A phenylalanine on a loop, next in sequence to a histidine, gives an aromatic face to this site on the target, diadenosine tetraphosphate (Ap4A) hydrolase from Thalassobaculum. The binder is a helical minibinder of 76 residues. All structures and binding effects here are computed, and none is measured.

Target sequence: MTDCLFCDVVRNGAEAANRIAEFEHSVAVVHFQQAFRGRCILVLKPHYVDVLEVPGDVHAALNDDLRRLGRAVRAAFRPDRINYSNFGNVEPHVHWQLIPRYRDDGYWGGPPPMPETKLPLLADATYREIAEKIRSKL

Starting binder sequence: MSVKEILERMSDEELEELLEALAESGNFNDPKLRRILLRNFREYFERYKDSEDSWLLHEVLRFQARQILARRRRAQ

Modelled complex:
Amino acid sequence: MTDCLFCDVVRNGAEAANRIAEFEHSVAVVHFQQAFRGRCILVLKPHYVDVLEVPGDVHAALNDDLRRLGRAVRAAFRPDRINYSNFGNVEPHVHWQLIPRYRDDGYWGGPPPMPETKLPLLADATYREIAEKIRSKL
Amino acid sequence: MSVKEILERMSDEELEELLEALAESGNFNDPKLRRILLRNFREYFERYKDSEDSWLLHEVLRFQARQILARRRRAQ
């Protein structure tokens, strides 16, 4: 059994303020740092540590969910682009970050920086509003 | 040991202190938050302190500490 924090996020369910949606095989949540407004995470429900180990039908469903979530983020926030990242060096549970990019975000020519751990948390109501804005466009 | 198991061992006062610190800072180097994390969550702190996934530890701690306190208040 793994003490995986992404598994904990999946288990938090609908009561979490930042929950956008639950799909068949994934959960979408708002990232708590919103310097890139609309930033969210798509977390695979079953615990796989590498996309190469994900069963084909599950991986296809995850990719469909990614595109659905991406379209909703685009409609809700009208970014100039969305960056998609699938890392996992520290917590390898398969997940995608969707990072809306704006020409004036200060980093346009390159990838976004690591999330700023120095920024304070926003209020739960704010995360809920962002989640609802994205959810309304699914 | 899971985050939930560690939190369950903490007193209500310790959980409230943690939640206050989490609400005040997302920065794991904030002295108050750092002290609480090193005291109770050292292995998680060391794993996540410089990670792009540091937000994940912050989120799980906040949500689960609230859930435990709510459960304990209902039992009183």

At the start, binder helix 4 lays Trp55 against that pair, target His31 and Phe32, and Leu56 against target Leu5 and Phe6. Further along, its Phe63 meets the target around Ala16, while its Arg62 and Arg66 pair with target Asp124. Substitutions are always in the binder, and each trial is built on and compared with the baseline, the best design so far.

## Trial 1

According to the prediction, the p.Phe28Trp + p.Phe63Tyr + p.Arg66Phe variant binds worse than the baseline. On binder helix 4, Phe66 cannot keep the arginine's salt bridge to target Asp124, and Tyr63 trades target Asn12 and Glu15 for Phe32 and Tyr127. Binder loop position 28 makes no lasting contact in either form. The lost charge pair is a plausible cause, though it is not tested alone.

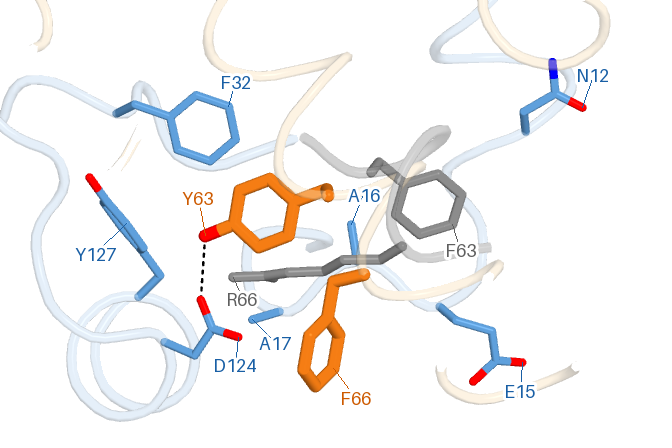
Close-up of p.Phe63Tyr + p.Arg66Phe, with old side chains gray, new ones orange and target residues, including Ala16, Phe32 and Asp124, blue. Here and below, any dashes link polar atoms that lie close in one sampled model; the description keeps to bonds found in a majority of the models.

## Trial 2

The sequence containing p.Asn27Thr + p.Leu57Asn + p.Phe63Leu is predicted to bind far more loosely. In the baseline, binder loop residue Asn27 shares a backbone hydrogen bond with target Thr117, and on helix 4 Leu57 covers target Leu5 while Phe63 lies against target Ala16. The variant cannot be placed reliably, so its contacts are unknown. A polar asparagine may be a poor partner for the target's leucine.

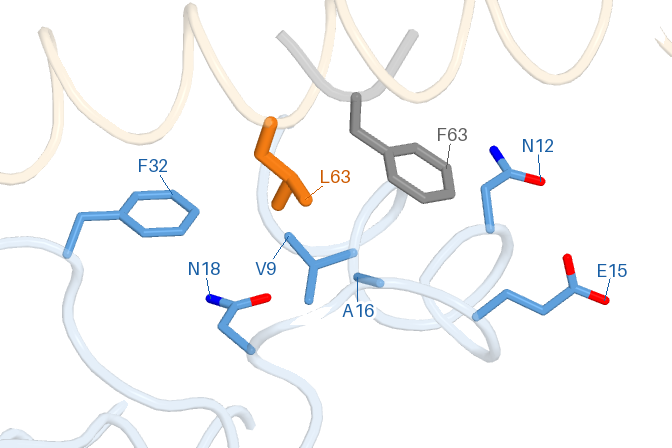
The p.Phe63Leu substitution with target Asn12, Glu15 and Ala16.

## Trial 3

The p.Tyr44Val + p.Val60Tyr change is expected to hurt binding. Binder Tyr44 on helix 3 and Val60 on helix 4 both rest on target Leu5 in the baseline. Shrinking one and enlarging the other may spoil the fit around that leucine, but there is no trustworthy model of the new complex to show it.

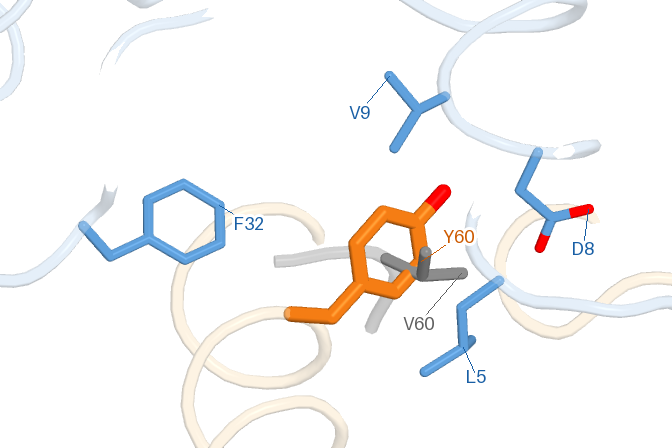
The p.Val60Tyr substitution with target Leu5, Asp8 and Val9.

## Trial 4

After p.Asn27Asp + p.Arg47Lys, the predicted affinity is higher, and both substitutions enter the baseline. On binder helix 3, Arg47 only grazes the target, whereas Lys47 forms a salt bridge with target Glu91, hydrogen bonds to Thr2 and lies against Val90. Binder Asp27 stays beside target Lys118 but loses the backbone bond to Thr117. The shorter lysine seems to place its charge better, although the gain belongs to the pair.

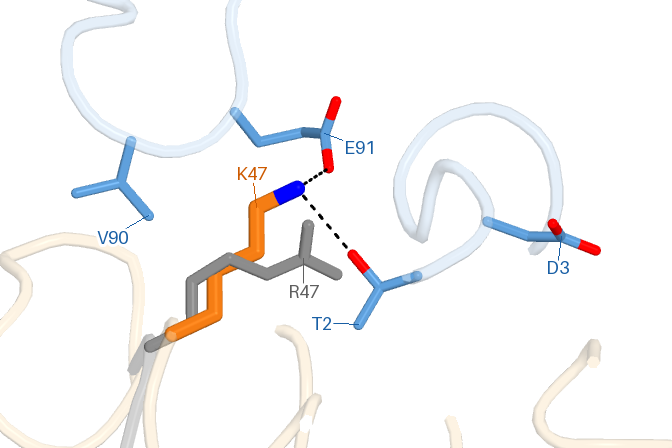
The p.Arg47Lys substitution with target Thr2, Val90 and Glu91.

## Trial 5

Carrying p.Glu59Leu, the binder forms a modelled interaction that roughly matches that of the baseline, and the substitution is not kept. Glu59 on binder helix 4 hydrogen bonds to target Asn18, while leucine only brushes target Val9 and Asn18. Hydrogen bonds appearing elsewhere, to target His31 and Asp8, may offset the loss.

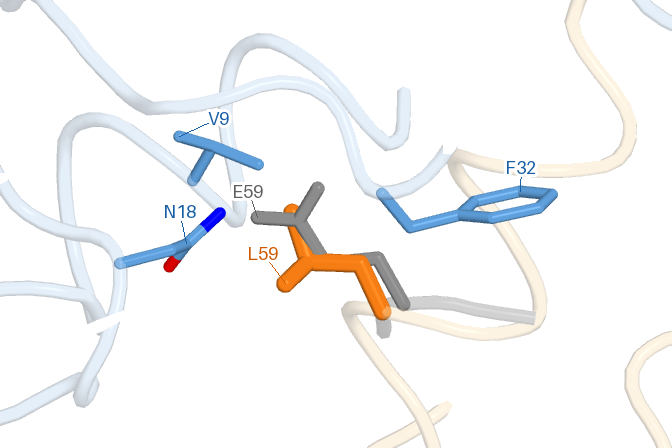
The p.Glu59Leu substitution with target Val9, Asn18 and Phe32.

## Trial 6

According to the prediction, the p.Lys47Pro + p.Leu56His + p.Phe63Met variant binds far worse than the baseline. No dependable arrangement of the complex emerges, and each substitution is suspect. Proline removes the charge that pairs with target Glu91 and can distort binder helix 3. Histidine brings polarity to the position covering target Leu5 and Phe6, and methionine takes away the ring beside target Ala16.

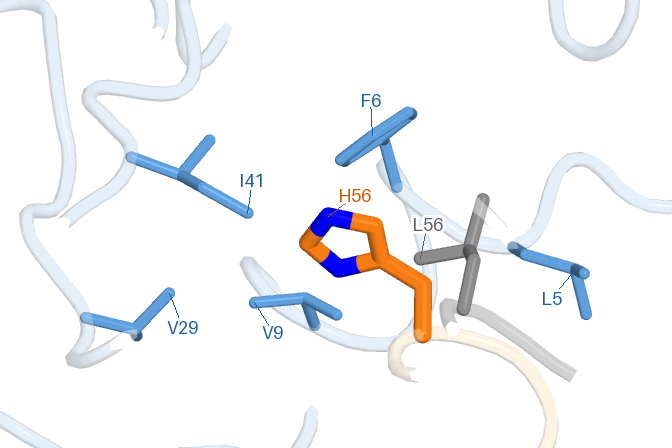
The p.Leu56His substitution with target Leu5, Phe6 and Val9.

## Trial 7

The sequence containing p.Ser51Thr + p.Arg62Lys is predicted to bind more tightly and becomes the baseline. Binder Thr51, in the loop before helix 4, touches target Val90 as serine does, and binder Lys62 preserves the salt bridge to target Asp124. Binder Trp55 regains a hydrogen bond to target His31 that was lost in trial 4. This may reflect better seating, since the substituted residues' own contacts do not explain the gain.

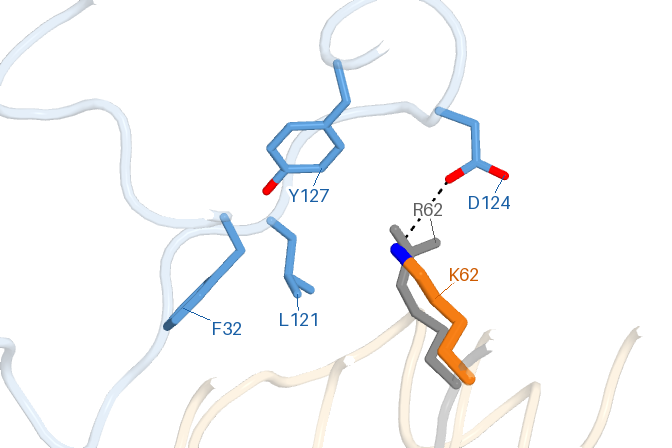
The p.Arg62Lys substitution with target Leu121, Asp124 and Tyr127.

## Trial 8

The p.Leu22Glu + p.Leu56Gln change severely hurts computed binding. Binder Gln56 hardly reaches target Leu5 and Phe6, which leucine covers, and Glu22 on binder helix 2 gives up a faint contact with target Leu121. The binder shifts and loses its hydrogen bond to target His31. A polar amide probably suits the hydrophobic patch badly, though the new charge on helix 2 could also unsettle the fold.

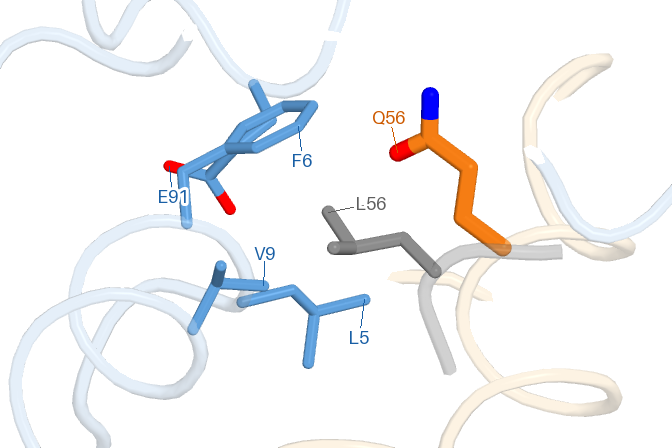
The p.Leu56Gln substitution with target Leu5, Phe6 and Val9.

## Trial 9

After p.Trp55Ile + p.Gln64Ser, the predicted affinity is lower. Binder Trp55 spans target Phe6, His31, Phe32 and Ile41 and hydrogen bonds to the histidine. Isoleucine, smaller and without a side-chain donor, reaches only target Phe32 and Gln33. Further along binder helix 4, Ser64 loses the glutamine's hydrogen bond to target Asn12, so either loss may contribute.

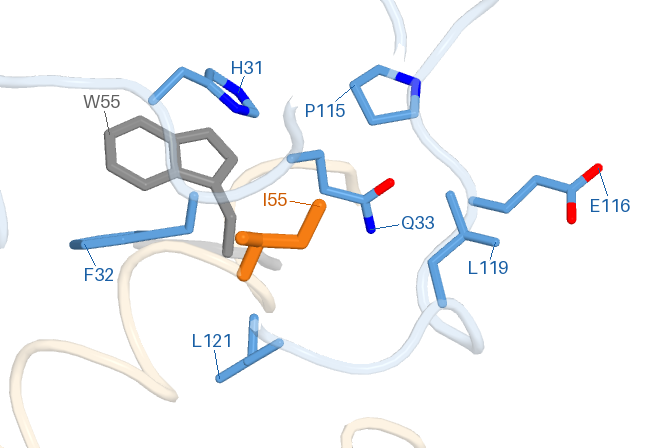
The p.Trp55Ile substitution with target His31, Phe32 and Gln33.

## Trial 10

Carrying p.Ser2Glu + p.Leu57Met, the binder forms a weaker modelled interaction than the baseline does. Near the binder's N-terminus, Glu2 gains a salt bridge to target Arg11 but sits close to the like charge of target Asp3. Binder Met57 still covers target Leu5, while binder Trp55 loses its contact with target Phe6 and its hydrogen bond to His31. Repulsion or disturbed packing may outweigh the new bridge.

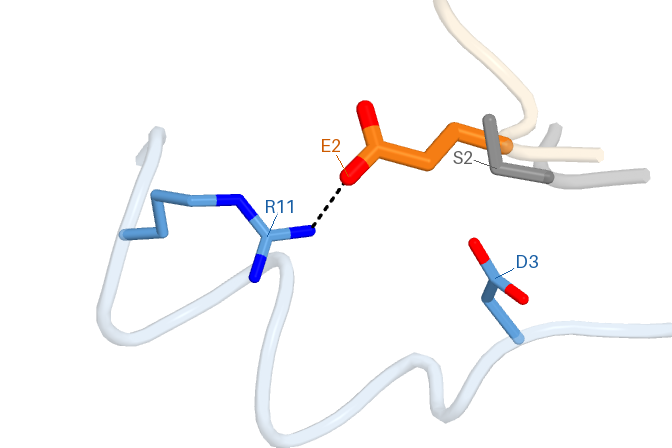
The p.Ser2Glu substitution with target Asp3 and Arg11.

## Trial 11

According to the prediction, the p.Glu59Phe variant binds better than the baseline, which it replaces. Binder position 59 exchanges its hydrogen bond to target Asn18 for packing against target Asn18, Phe32 and Tyr127. The substitution is made alone, so it earns the credit. Leucine here was neutral in trial 5, which suggests that hydrophobicity is not enough and that a ring reaching the target's aromatic residues is what helps.

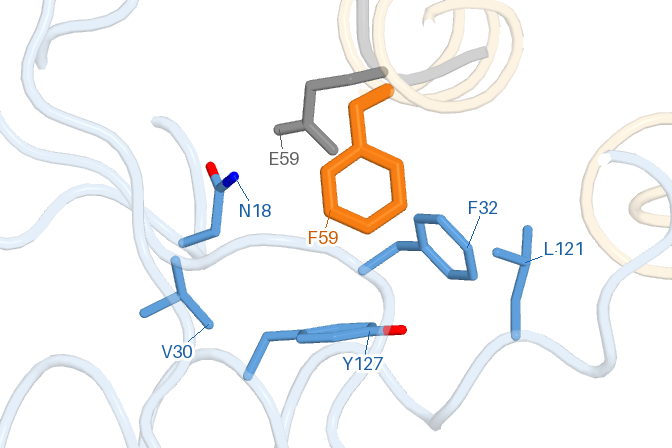
The p.Glu59Phe substitution with target Asn18, Phe32 and Tyr127.

## Trial 12

The sequence containing p.Phe63Ile is predicted to bind more loosely. Binder Phe63 lies along the target loop of Ala16, Ala17 and Asn18, of which isoleucine retains only Ala16. One helical turn away, binder Phe59 leaves target Tyr127 and picks up Val9 and Ala16. The broad ring at 63 appears both to cover the loop and to hold its neighbour in place.

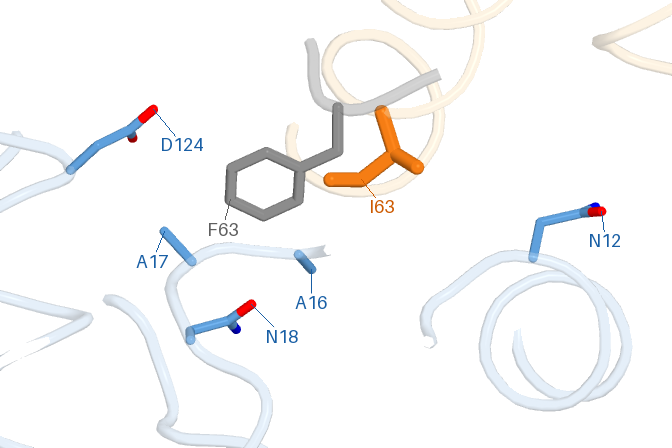
The p.Phe63Ile substitution with target Ala16, Ala17 and Asn18.

## Trial 13

The p.Ser2Asp + p.Gln67His change is expected to hurt binding greatly. In the baseline, binder Ser2 sits against target Asp3 with a backbone hydrogen bond, and Gln67 on binder helix 4 skims target Asn12 and Glu15. The variant's placement is too uncertain to read. Repulsion from target Asp3 would agree with trial 10, although neither acidic substitution is tested alone.

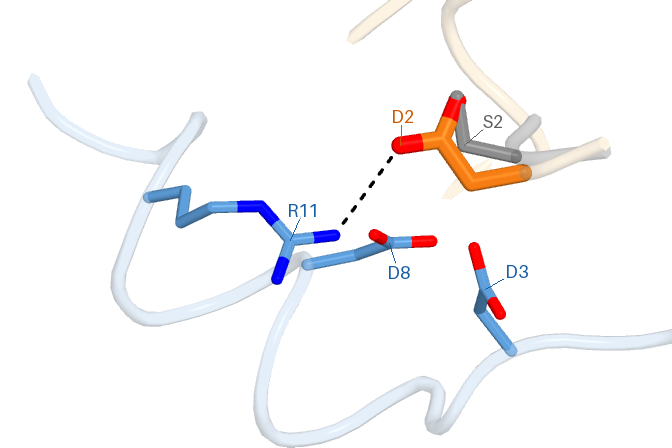
The p.Ser2Asp substitution with target Asp3, Asp8 and Arg11.

## Trial 14

After p.Gly26Ser + p.Phe63Leu, the computed affinity is lower. Binder loop residue Ser26 adds hydrogen bonds to the backbone of target Thr117 and Leu119, where glycine scarcely makes contact. Binder Leu63, however, touches target Asn12 and Ala16 and lets go of Ala17 and Asn18. The resemblance to trial 12 points to the missing ring as the likelier cause.

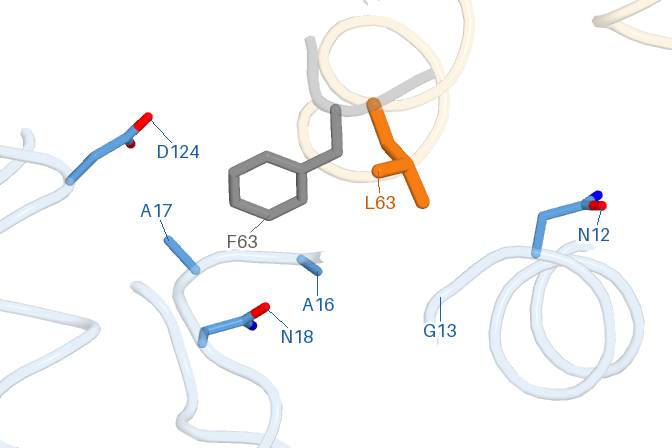
The p.Phe63Leu substitution with target Asn12, Ala16, Ala17 and Asn18.

## Trial 15

Carrying p.Lys4Glu + p.Glu43Gly + p.Ser54Thr, the binder forms a far weaker predicted interaction than the baseline does. On binder helix 1, Glu4 loses the lysine's contact with target Asn12 and just reaches the acidic Asp8. Binder Gly43 drops a hydrogen bond to the backbone of target Met1 and may loosen helix 3. Binder position 54 stays marginal. Contacts with target Val9, His31 and Tyr127 are also lost, suggesting a disturbance that spreads across the interface.

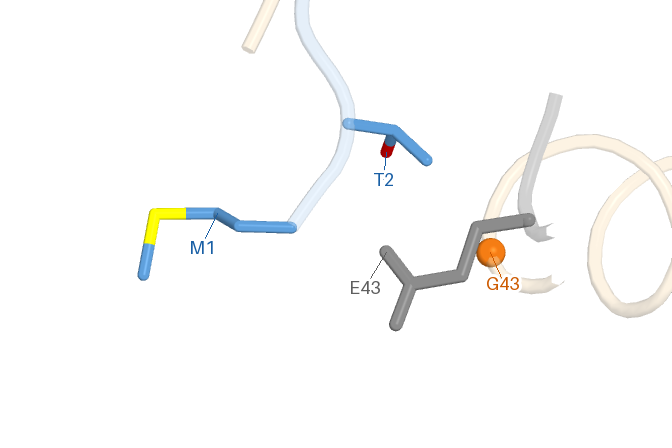
The p.Glu43Gly substitution with target Met1 and Thr2.

## Trial 16

According to the prediction, the p.Phe59Met + p.Val60Leu variant binds worse than the baseline. On binder helix 4, Met59 keeps the ring's partners and adds target Leu121, and Leu60 settles more fully on target Leu5, Asp8 and Val9. These richer contacts do not explain the result. Possible costs are the exchange of a rigid ring for a flexible chain and the loss of binder Trp55's hydrogen bond to target His31.

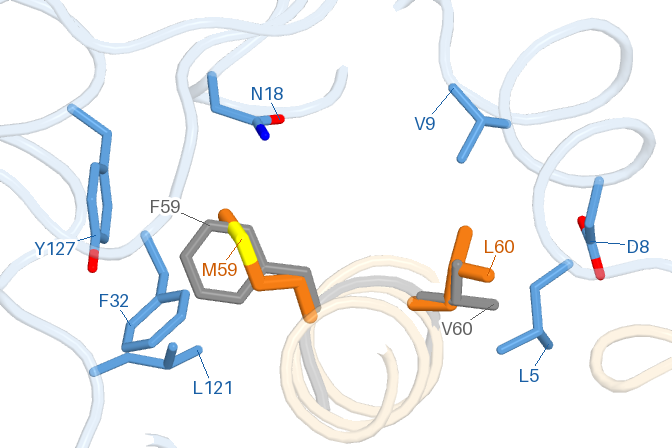
The p.Phe59Met + p.Val60Leu substitutions with target Leu5, Val9, Phe32 and Tyr127.

## Trial 17

The sequence containing p.Lys49Arg + p.Asp53Ile + p.Gln64Asn is predicted to bind more tightly, and all three substitutions are carried forward. In the loop before binder helix 4, Ile53 rests on target Phe6 and Val90, whereas aspartate only grazes them and the like-charged Glu91. Binder Glu52 gains a hydrogen bond to target Gln97. Binder Asn64 keeps the bond to target Asp8, and binder Arg49 has no stable partner. Isoleucine is therefore the likeliest contributor, though no variant isolates it.

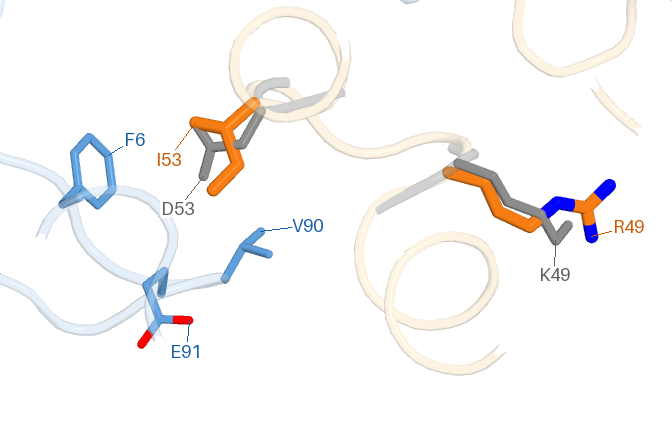
The p.Lys49Arg + p.Asp53Ile substitutions with target Phe6, Val90 and Glu91.

## Trial 18

The p.Leu56Tyr + p.Phe59Glu change sharply hurts modelled binding. Binder Tyr56 leaves target Leu5 and extends to Phe32 and Ile41, and the binder moves on the site. Binder Glu59 gives up the aromatic packing and ends up near the like charge of target Asp124. Undoing trial 11 probably accounts for some of the loss, and tyrosine may be too bulky for leucine's place.

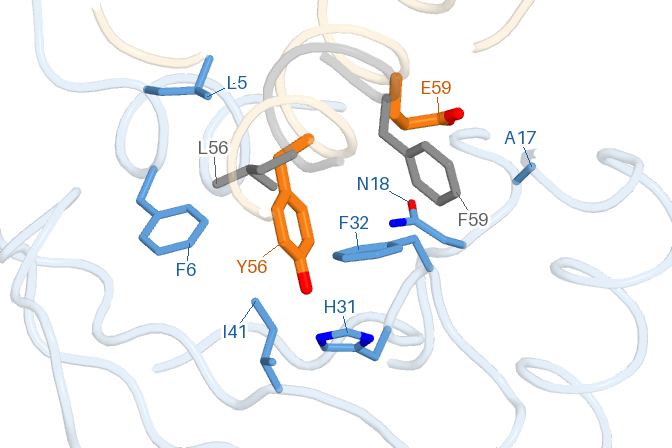
The p.Leu56Tyr + p.Phe59Glu substitutions with target Leu5, Phe6, Phe32 and Ile41.

## Trial 19

After p.Ser25Thr, the predicted affinity is about the same, and the baseline stands. Neither side chain at this binder loop position holds a lasting contact with the target, so the extra methyl group presumably has little to act on.

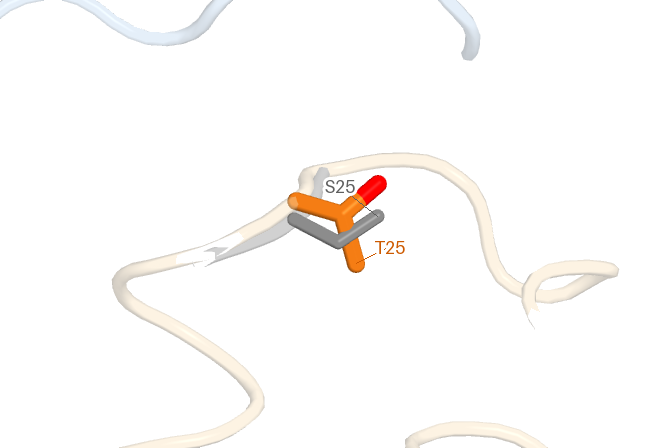
The p.Ser25Thr substitution, with no target residue near enough to draw.

## What the target wants

The best design is that of trial 17, which is predicted to bind far better than the start and has a confidently modelled interface. It carries p.Asn27Asp + p.Arg47Lys + p.Lys49Arg + p.Ser51Thr + p.Asp53Ile + p.Glu59Phe + p.Arg62Lys + p.Gln64Asn.

Final binder sequence: MSVKEILERMSDEELEELLEALAESGDFNDPKLRRILLRNFREYFEKYRDTEISWLLHFVLKFNARQILARRRRAQ

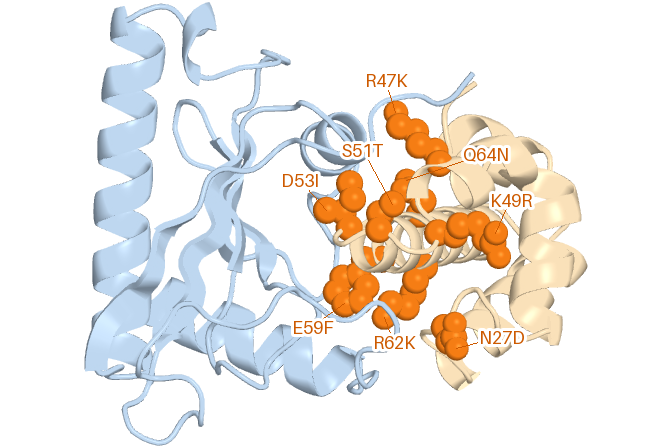
The whole final complex, with the target pale blue, the binder pale orange and side chains that differ from the start as orange spheres.

The predictions favor an aromatic and hydrophobic face on binder helix 4. Single substitutions give the clearest support for phenylalanine at binder position 59, against target Phe32 and Tyr127, and at binder position 63, along the target's Ala16 loop. Combined substitutions suggest keeping binder Trp55 at target His31 and Phe32, binder Leu56 and Leu57 around target Leu5, and binder Ile53 against target Phe6 and Val90.

Around that core, the favored designs meet the target's acidic residues with complementary groups: binder Lys47 and Tyr48 for target Glu91, binder Lys62 and Arg66 for target Asp124, and an amide at binder position 64 for target Asp8. On binder helix 3, Glu43 and Tyr44 hold the target's N-terminal stretch.

The predictions argue against aliphatic replacements for the binder's rings at 55, 59 and 63. With less certainty, because these come only in combination, they also disfavor polar or bulkier residues at binder position 56, an acid at binder position 2 beside target Asp3, and proline or glycine in helix 3.